Target, a DUF6841 domain-containing protein from Paracoccaceae: MAREIETFIEGYRKSLGEGDIESVVAAYRLPLPVIRPDRTVMVTEARVLHAEITKIIDTYRWAGMRTIAIGGLRIDGFDPGMHMVSLTWRPLNEIGEEVAAVDVTYAVRRTMGGARIAAVVAHNEERRRDPLISAWYHQLTSQVAEARRGKT

Starting design, a 66-residue minibinder: MDPVLEEIFRRGGASEEQQRRIREEVSKYPALREALAQALSNVEKFGLPDSKLKEYIKLFLEVVSQ

Here is the predicted structure of the unmutated complex.
């Protein structure tokens, strides 16, 4: 049901924005294929998944994330209990500015214990969707302005 | 000779013109060196490919050209 999947995604968004690693990890099932533009990685151990989720959250927090928003949410149902969910994660800083935009597609399966992410398509888009580069670019712009004022 | 700048140039594939422009900006505004040092630190800390250093170089020059 699309509304059940929307509820699941909103719960995931909240956990991600709060840095609740355990709740984010619990949204997945293993084994988990992670499909990237250049390769597929099969995550088979909870410890490895936990480490990857930690790295993602640390990246967003380094970029200045205080909350996270969803952009472009699309939910397509194909079979009973299986949906493809495409969205853009939009981490926001303390003044509500988007510090990154990260496109992802999830395969979500309904289980007896609720919806779970069964596969991830991690895809990068053009421009400044990389949270590390985006935060760095913002900092550089400020540093250049400050340096030039000091030389005036 | 700045070993951090040399590493960034080597790994990021900076052209001779890009290197000259960056050295000029860093000489004029020494504090901007730290932005380039942070770019290298990000690549190393987060295990990013060297193509990201090329992107950092391009964006650095874009900002300082304004």
């Amino acid at each position: 049901m699309a509304r059940e999947i929307e509820t699941f995604i909103e719960g995931y968004r909240k956990s991600l924005g709060e840095g609740d690693i355990e709740s984010v990890v619990a949204a997945y099932r293993l084994p988990l294929p992670v499909i990237r533009p250049d390769r597929t990685v099969m995550v088979t151990e909870a410890r490895v998944l936990h480490a990857e989720i930690t790295k993602i959250i640390d990246t967003y927090r380094w970029a200045g994330m205080r909350t996270i928003a969803i952009g472009g949410l699309r939910i397509d149902g194909f079979d009973p209990g299986m949906h493809m969910v495409s969205l853009t994660w939009r981490p926001l800083n303390e003044i509500g500015e988007e510090v990154a935009a990260v496109d992802v597609t999830y395969a979500v399966r309904r289980t007896m214990g609720g919806a779970r992410i069964a596969a991830v398509v991690a895809h990068n888009e053009e421009r400044r969707r990389d949270p590390l580069i985006s935060a760095w670019y913002h900092q550089l712009t400020s540093q250049v302005a400050e340096a030039r004022r000091g030389k005036t | 000779m700045d070993p951090v700048l040399e590493e960034i140039f080597r790994r990021g594939g900076a052209s001779e013109e890009q290197q000259r422009r960056i050295r000029e900006e860093v000489s004029k505004y020494p504090a901007l060196r730290e932005a380039l040092a942070q770019a290298l630190s990000n690549v190393e800390k987060f295990g990013l490919p060297d193509s990201k250093l090329k992107e950092y170089i391009k964006l650095f020059l874009e900002v300082v050209s304004q």

The site was largely helical, with exposed hydrophobic side chains (L132, I133, W136, Y137, L140, V144) bordered by charged ones (E126, R127, D130, R148). The binder covered it mainly with its third and fourth helices. Below, residues numbered above 100 are the target's, and the rest are the binder's unless stated. All structures and effects came from computational prediction, and real binding may differ.

## Design 1: L48F/V64W

Predicted affinity fell with L48F/V64W. In the starting design, L48 had grazed L132 and the V64 backbone had hydrogen-bonded to R148. The variant could not be placed reliably, so any crowding by the larger rings remained conjecture.

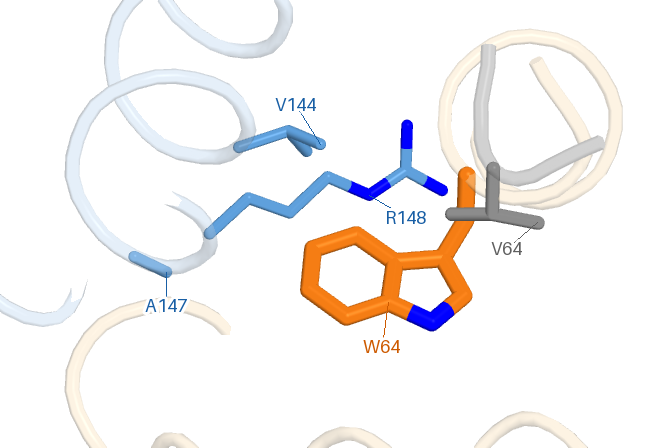
V64W near target V144, A147 and R148, with the old side chain gray, the new one orange and target residues blue. Throughout, dashed lines are the polar contacts of just the one model drawn; the discussion ignores those that don't recur across predictions.

## Design 2: L32F/Y56V

L32F/Y56V was expected to reduce affinity. In helix 3, F32 kept V144 but traded Q143 for A147. In helix 4, Y56 had spanned I133 and W136, whereas valine reached only W136, perhaps leaving this hydrophobic patch less well covered.

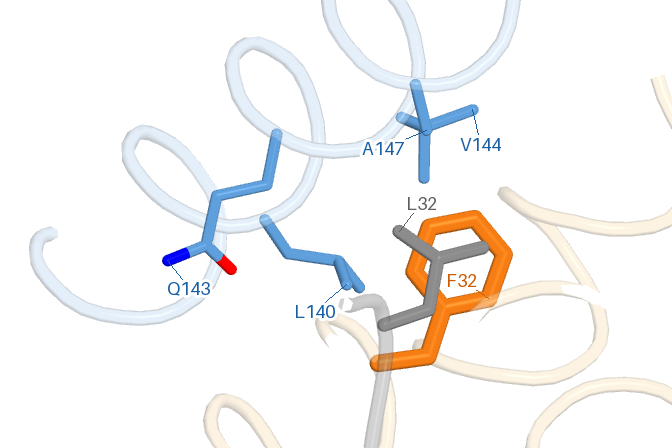
L32F beside target L140, Q143, V144 and A147.

## Design 3: K52R/Y56S/E62R

K52R/Y56S/E62R was predicted to be strongly deleterious, and its binding mode was uncertain. Arginine could in principle preserve K52's salt bridge to D130, but serine removed the ring lying on I133 and W136, and E62R reversed a charge near Y137.

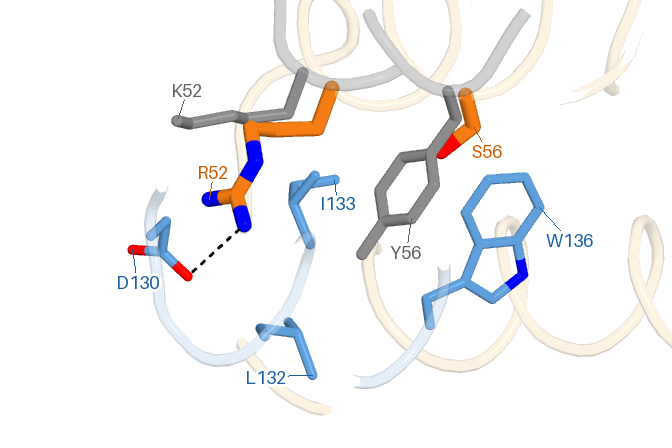
K52R and Y56S with target D130, L132, I133 and W136.

## Design 4: K28R/Y29S/L32F

The K28R/Y29S/L32F variant was expected to be a weaker binder. Y29, in a loop, had rested against A147, R148 and K151, a surface serine is probably too short to cover. No dependable complex emerged to check this.

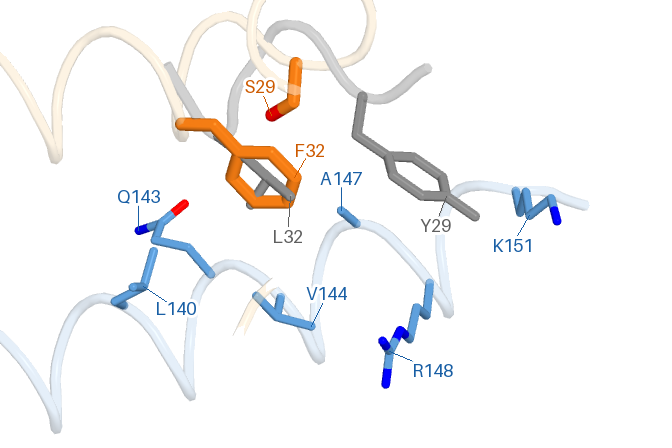
L32F and Y29S near target Q143, V144, A147 and R148.

## Design 5: Y29E/V63P

With Y29E/V63P, predicted affinity dropped sharply. V63 had nestled among Y137, L140 and V144. Proline may have disrupted helix 4 there, while glutamate removed the ring at 29, though the modelled arrangement was too uncertain to tell.

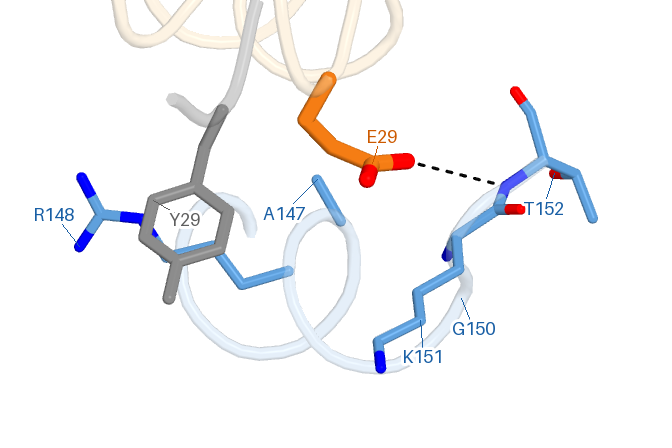
Y29E near target A147, R148 and K151.

## Design 6: A35E/Y56G

A35E/Y56G was expected to reduce affinity greatly and gave no trustworthy complex. A35 had sat close enough to W136 for a backbone hydrogen bond, possibly an awkward place for a charge. Glycine stripped away the Y56 ring and tends to destabilize helices.

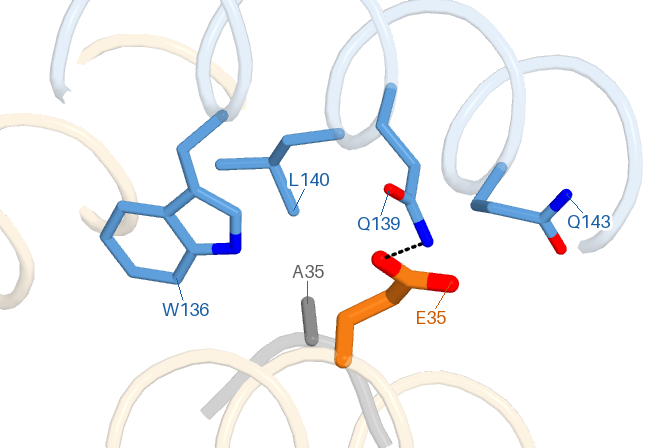
A35E beside target W136, Q139, L140 and Q143.

## Design 7: Y56F/V63F

Y56F/V63F was predicted to be a much weaker binder. One swap deleted only a hydroxyl near I133 and W136, while the other put a large ring where valine had fitted against Y137, L140 and V144. Crowding was plausible, but the placement was unreliable.

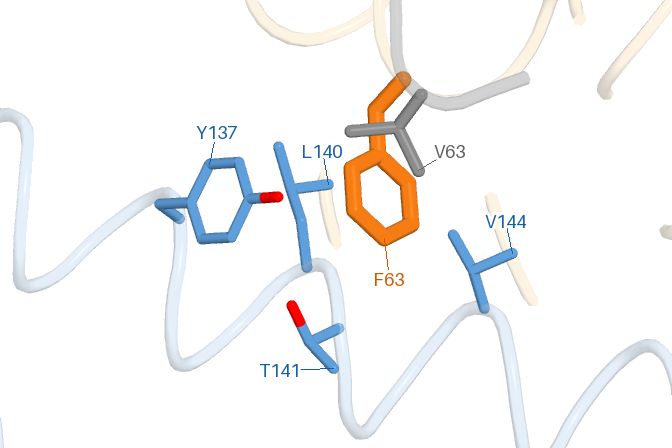
V63F with target Y137, L140, T141 and V144.

## Design 8: K28L/Y56I

Predicted affinity decreased with K28L/Y56I. K28 had bonded to K151 through its backbone, which leucine could also do. Isoleucine may have been a poor substitute for a flat ring against W136, although no convincing complex was obtained.

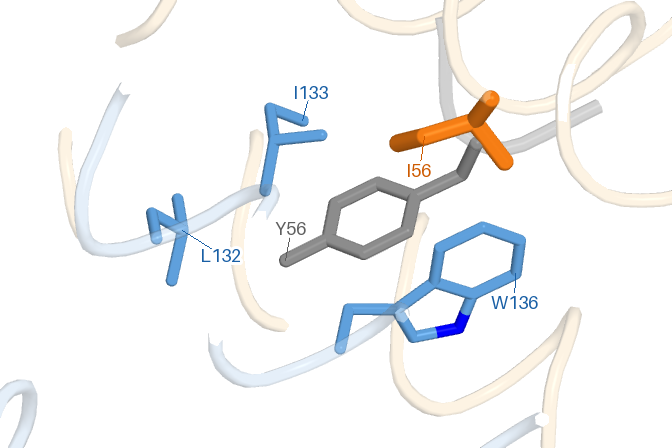
Y56I near target L132, I133 and W136.

## Design 9: E44K/E55H

E44K/E55H was predicted to be strongly beneficial. Position 44 had no lasting target contact before or after. H55 kept the packing on I133 and added E126, while K52 gained a salt bridge to E126, L32 reached A147, and N42 moved from target W62 to L132. Removing two negative charges may have eased the approach to the site's acidic edge. Both swaps were carried forward into the current lead.

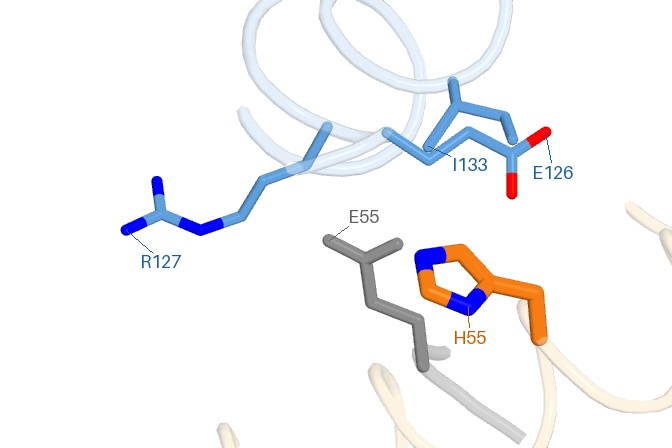
E55H with target E126, R127 and I133.

## Design 10: M1S/G13A/H55E

Against the current lead, M1S/G13A/H55E lowered predicted affinity steeply. Restored E55 touched I133 but not E126, the K52 bridge to E126 disappeared, and L59 left R127. Loop positions 1 and 13 made no steady target contact, though replacing a loop glycine might affect the binder's own shape.

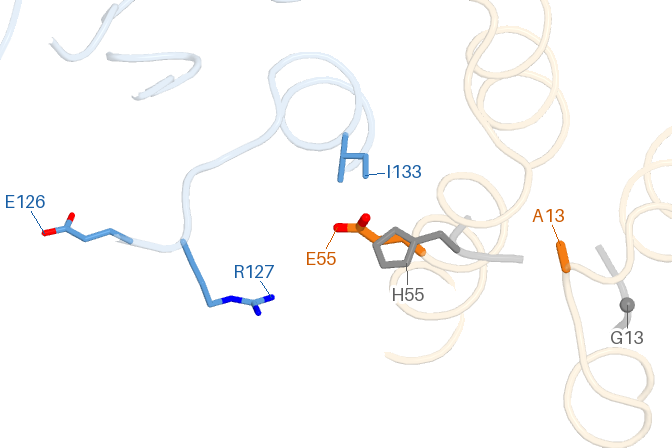
H55E and G13A, with target E126, R127 and I133.

## Design 11: N42Q/Q66M

N42Q/Q66M was predicted to be deleterious. The longer Q42 reached target W62 as well as L132, and M66 kept the terminal backbone bond to R148. However, L32 lost A147 and Q38 lost W136, suggesting that helix 3 sat less snugly.

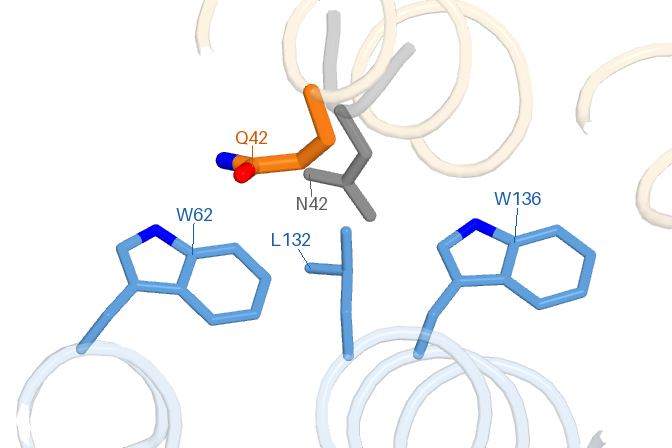
N42Q among target W62, L132 and W136.

## Design 12: F46L/L48W/Q66W

A much weaker binder was expected from F46L/L48W/Q66W. L46 still lay on target K55 and L132, W66 retained the backbone bond to R148, and W48 spread over D130, L132 and I133. Although L32 lost A147, these contacts did not explain so large a decline.

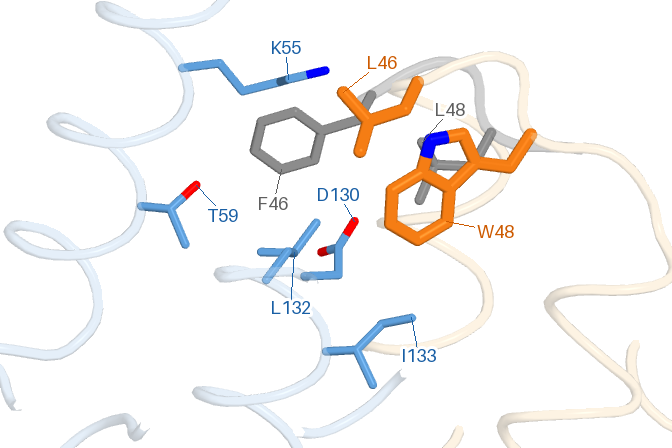
L48W and F46L near target K55, D130, L132 and I133.

## Design 13: A35I/L48F

Predicted affinity fell heavily with A35I/L48F. I35 added packing on W136, Q139, L140 and Q143, and F48 met target K55 and L132. Yet Y29 lost R148, L32 lost A147 and K52 lost its bridge to E126. The added bulk may have loosened both ends of the interface.

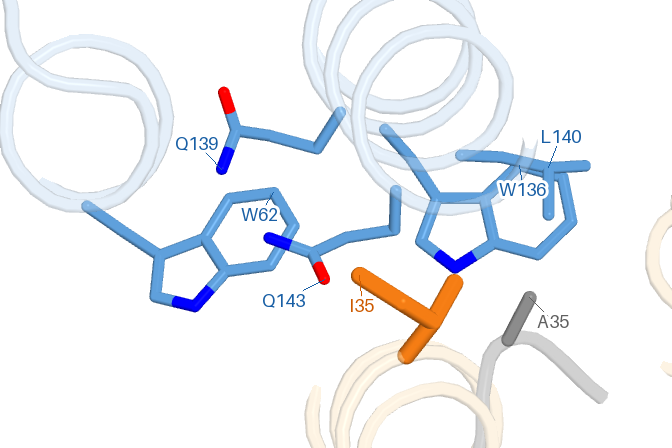
A35I against target W136, Q139, L140 and Q143.

## Design 14: Q38N/F60H/V63L

Q38N/F60H/V63L was expected to reduce affinity. The shorter N38 no longer reached target W62 or W136, H60 offered L140 a more polar ring, and L63 lost V144. N42 gained a hydrogen bond to W136, apparently too little to compensate.

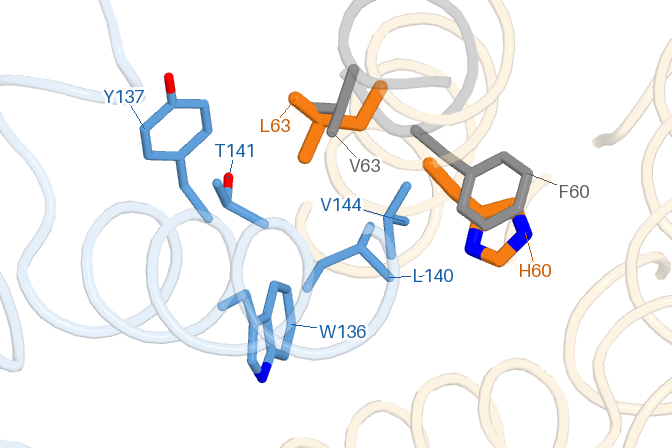
V63L and F60H with target Y137, L140 and V144.

## Design 15: M1S/K52Y/H55E

Predicted affinity rose markedly with M1S/K52Y/H55E. K52 had formed salt bridges to E126 and D130. Y52 instead hydrogen-bonded to D130 and packed on it, L132, I133 and W136, suiting a spot where polar and hydrophobic surfaces meet. E55 lay against E126 and I133, and N42 hydrogen-bonded to W136, while S1 stayed out of contact.

Design 10 had shared M1S and H55E, which suggested a role for tyrosine, but its additional G13A prevented a clean comparison. This became the current lead, with E44K retained.

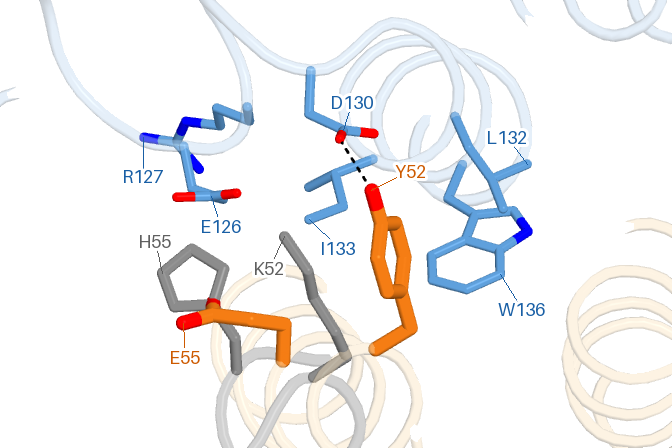
K52Y and H55E with target E126, D130, L132, I133 and W136.

## Design 16: A35G/E55K/V64Y

A35G/E55K/V64Y was predicted to be highly deleterious, leaving the binder's position unresolved. Lysine might have complemented E126, but glycine could have weakened helix 3 near L140 and Q143, and tyrosine added bulk beside R148.

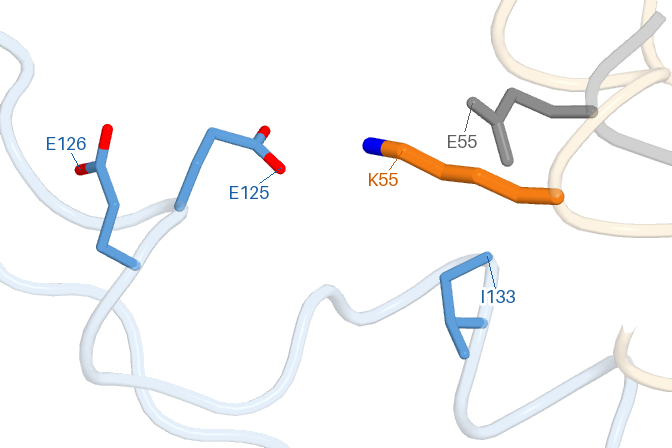
E55K near target E125, E126 and I133.

## Design 17: Q38I/V43W/V63H

Q38I/V43W/V63H was expected to be a far weaker binder. Q38 had touched target W62, V43 had touched W136, and V63 had met Y137, L140 and V144. Tryptophan may have been too large and histidine too polar, but no credible complex was available to show it.

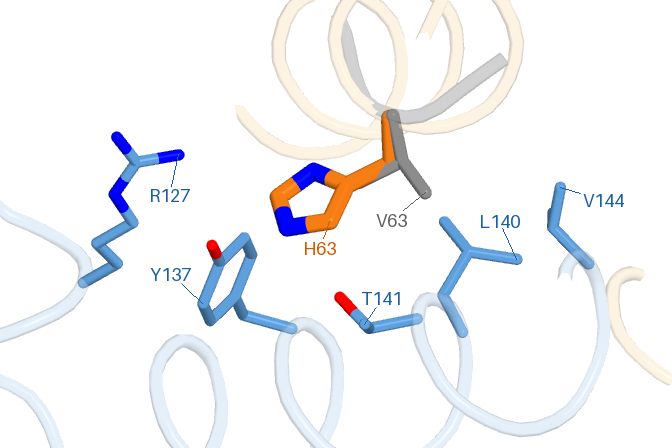
V63H, laid onto the earlier design's pose, with target Y137, L140 and V144.

## Design 18: A39I/E55Y

A39I/E55Y decreased predicted affinity. I39 still met W136, and Y55 still met E126 and I133. N42 lost L132, while L48 gained L132 and W136 and Q38 hydrogen-bonded to Q143. This reshuffling offered no clear explanation.

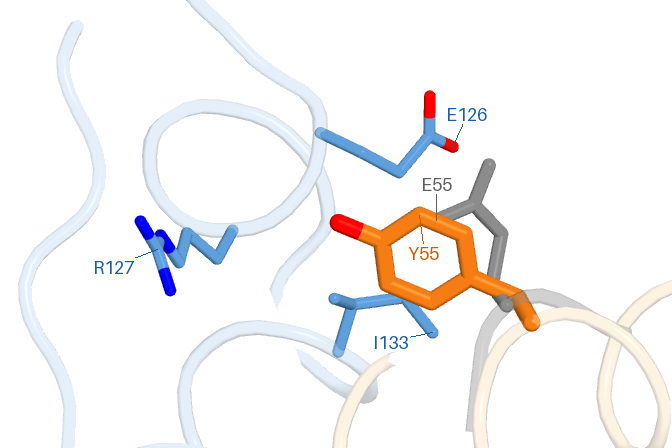
E55Y beside target E126, R127 and I133.

## What the predictions favor

Design 15 was the best overall, differing from the start by M1S/E44K/K52Y. Its interface was modelled with confidence, and its predicted affinity was far higher.

Final sequence: SDPVLEEIFRRGGASEEQQRRIREEVSKYPALREALAQALSNVKKFGLPDSYLKEYIKLFLEVVSQ

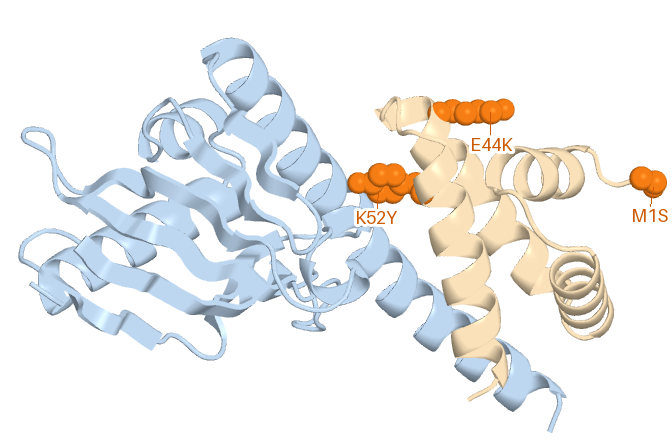
The final complex, with the target pale blue, the binder pale orange and side chains changed from the start as orange spheres.

The predictions favored hydrophobic coverage centered on W136, with polar partners at the rim. On helix 4, that meant a tyrosine at 52 bonding to D130, another at 56 over W136 and L140, and nonpolar L59, F60 and V63 along W136 to V144. E62 paired with R127, and position 55 held glutamate or histidine in the successive leads.

On helix 3, the preferred design kept A35, A39 and V43 small, N42 hydrogen-bonded to W136, and Q38 and F46 against target W62 and L132, respectively. Y29, L32 and the backbone at 64 and 66 held the far end, from Q143 to R148.

The predictions argued against replacing Y29, A35, Y56 or V63, adding aromatic bulk at 48 or 64, and putting glycine or proline into the contacting helices. Because swaps always came in groups, these are trends rather than individual effects, and extra local packing often accompanied lower predicted affinity.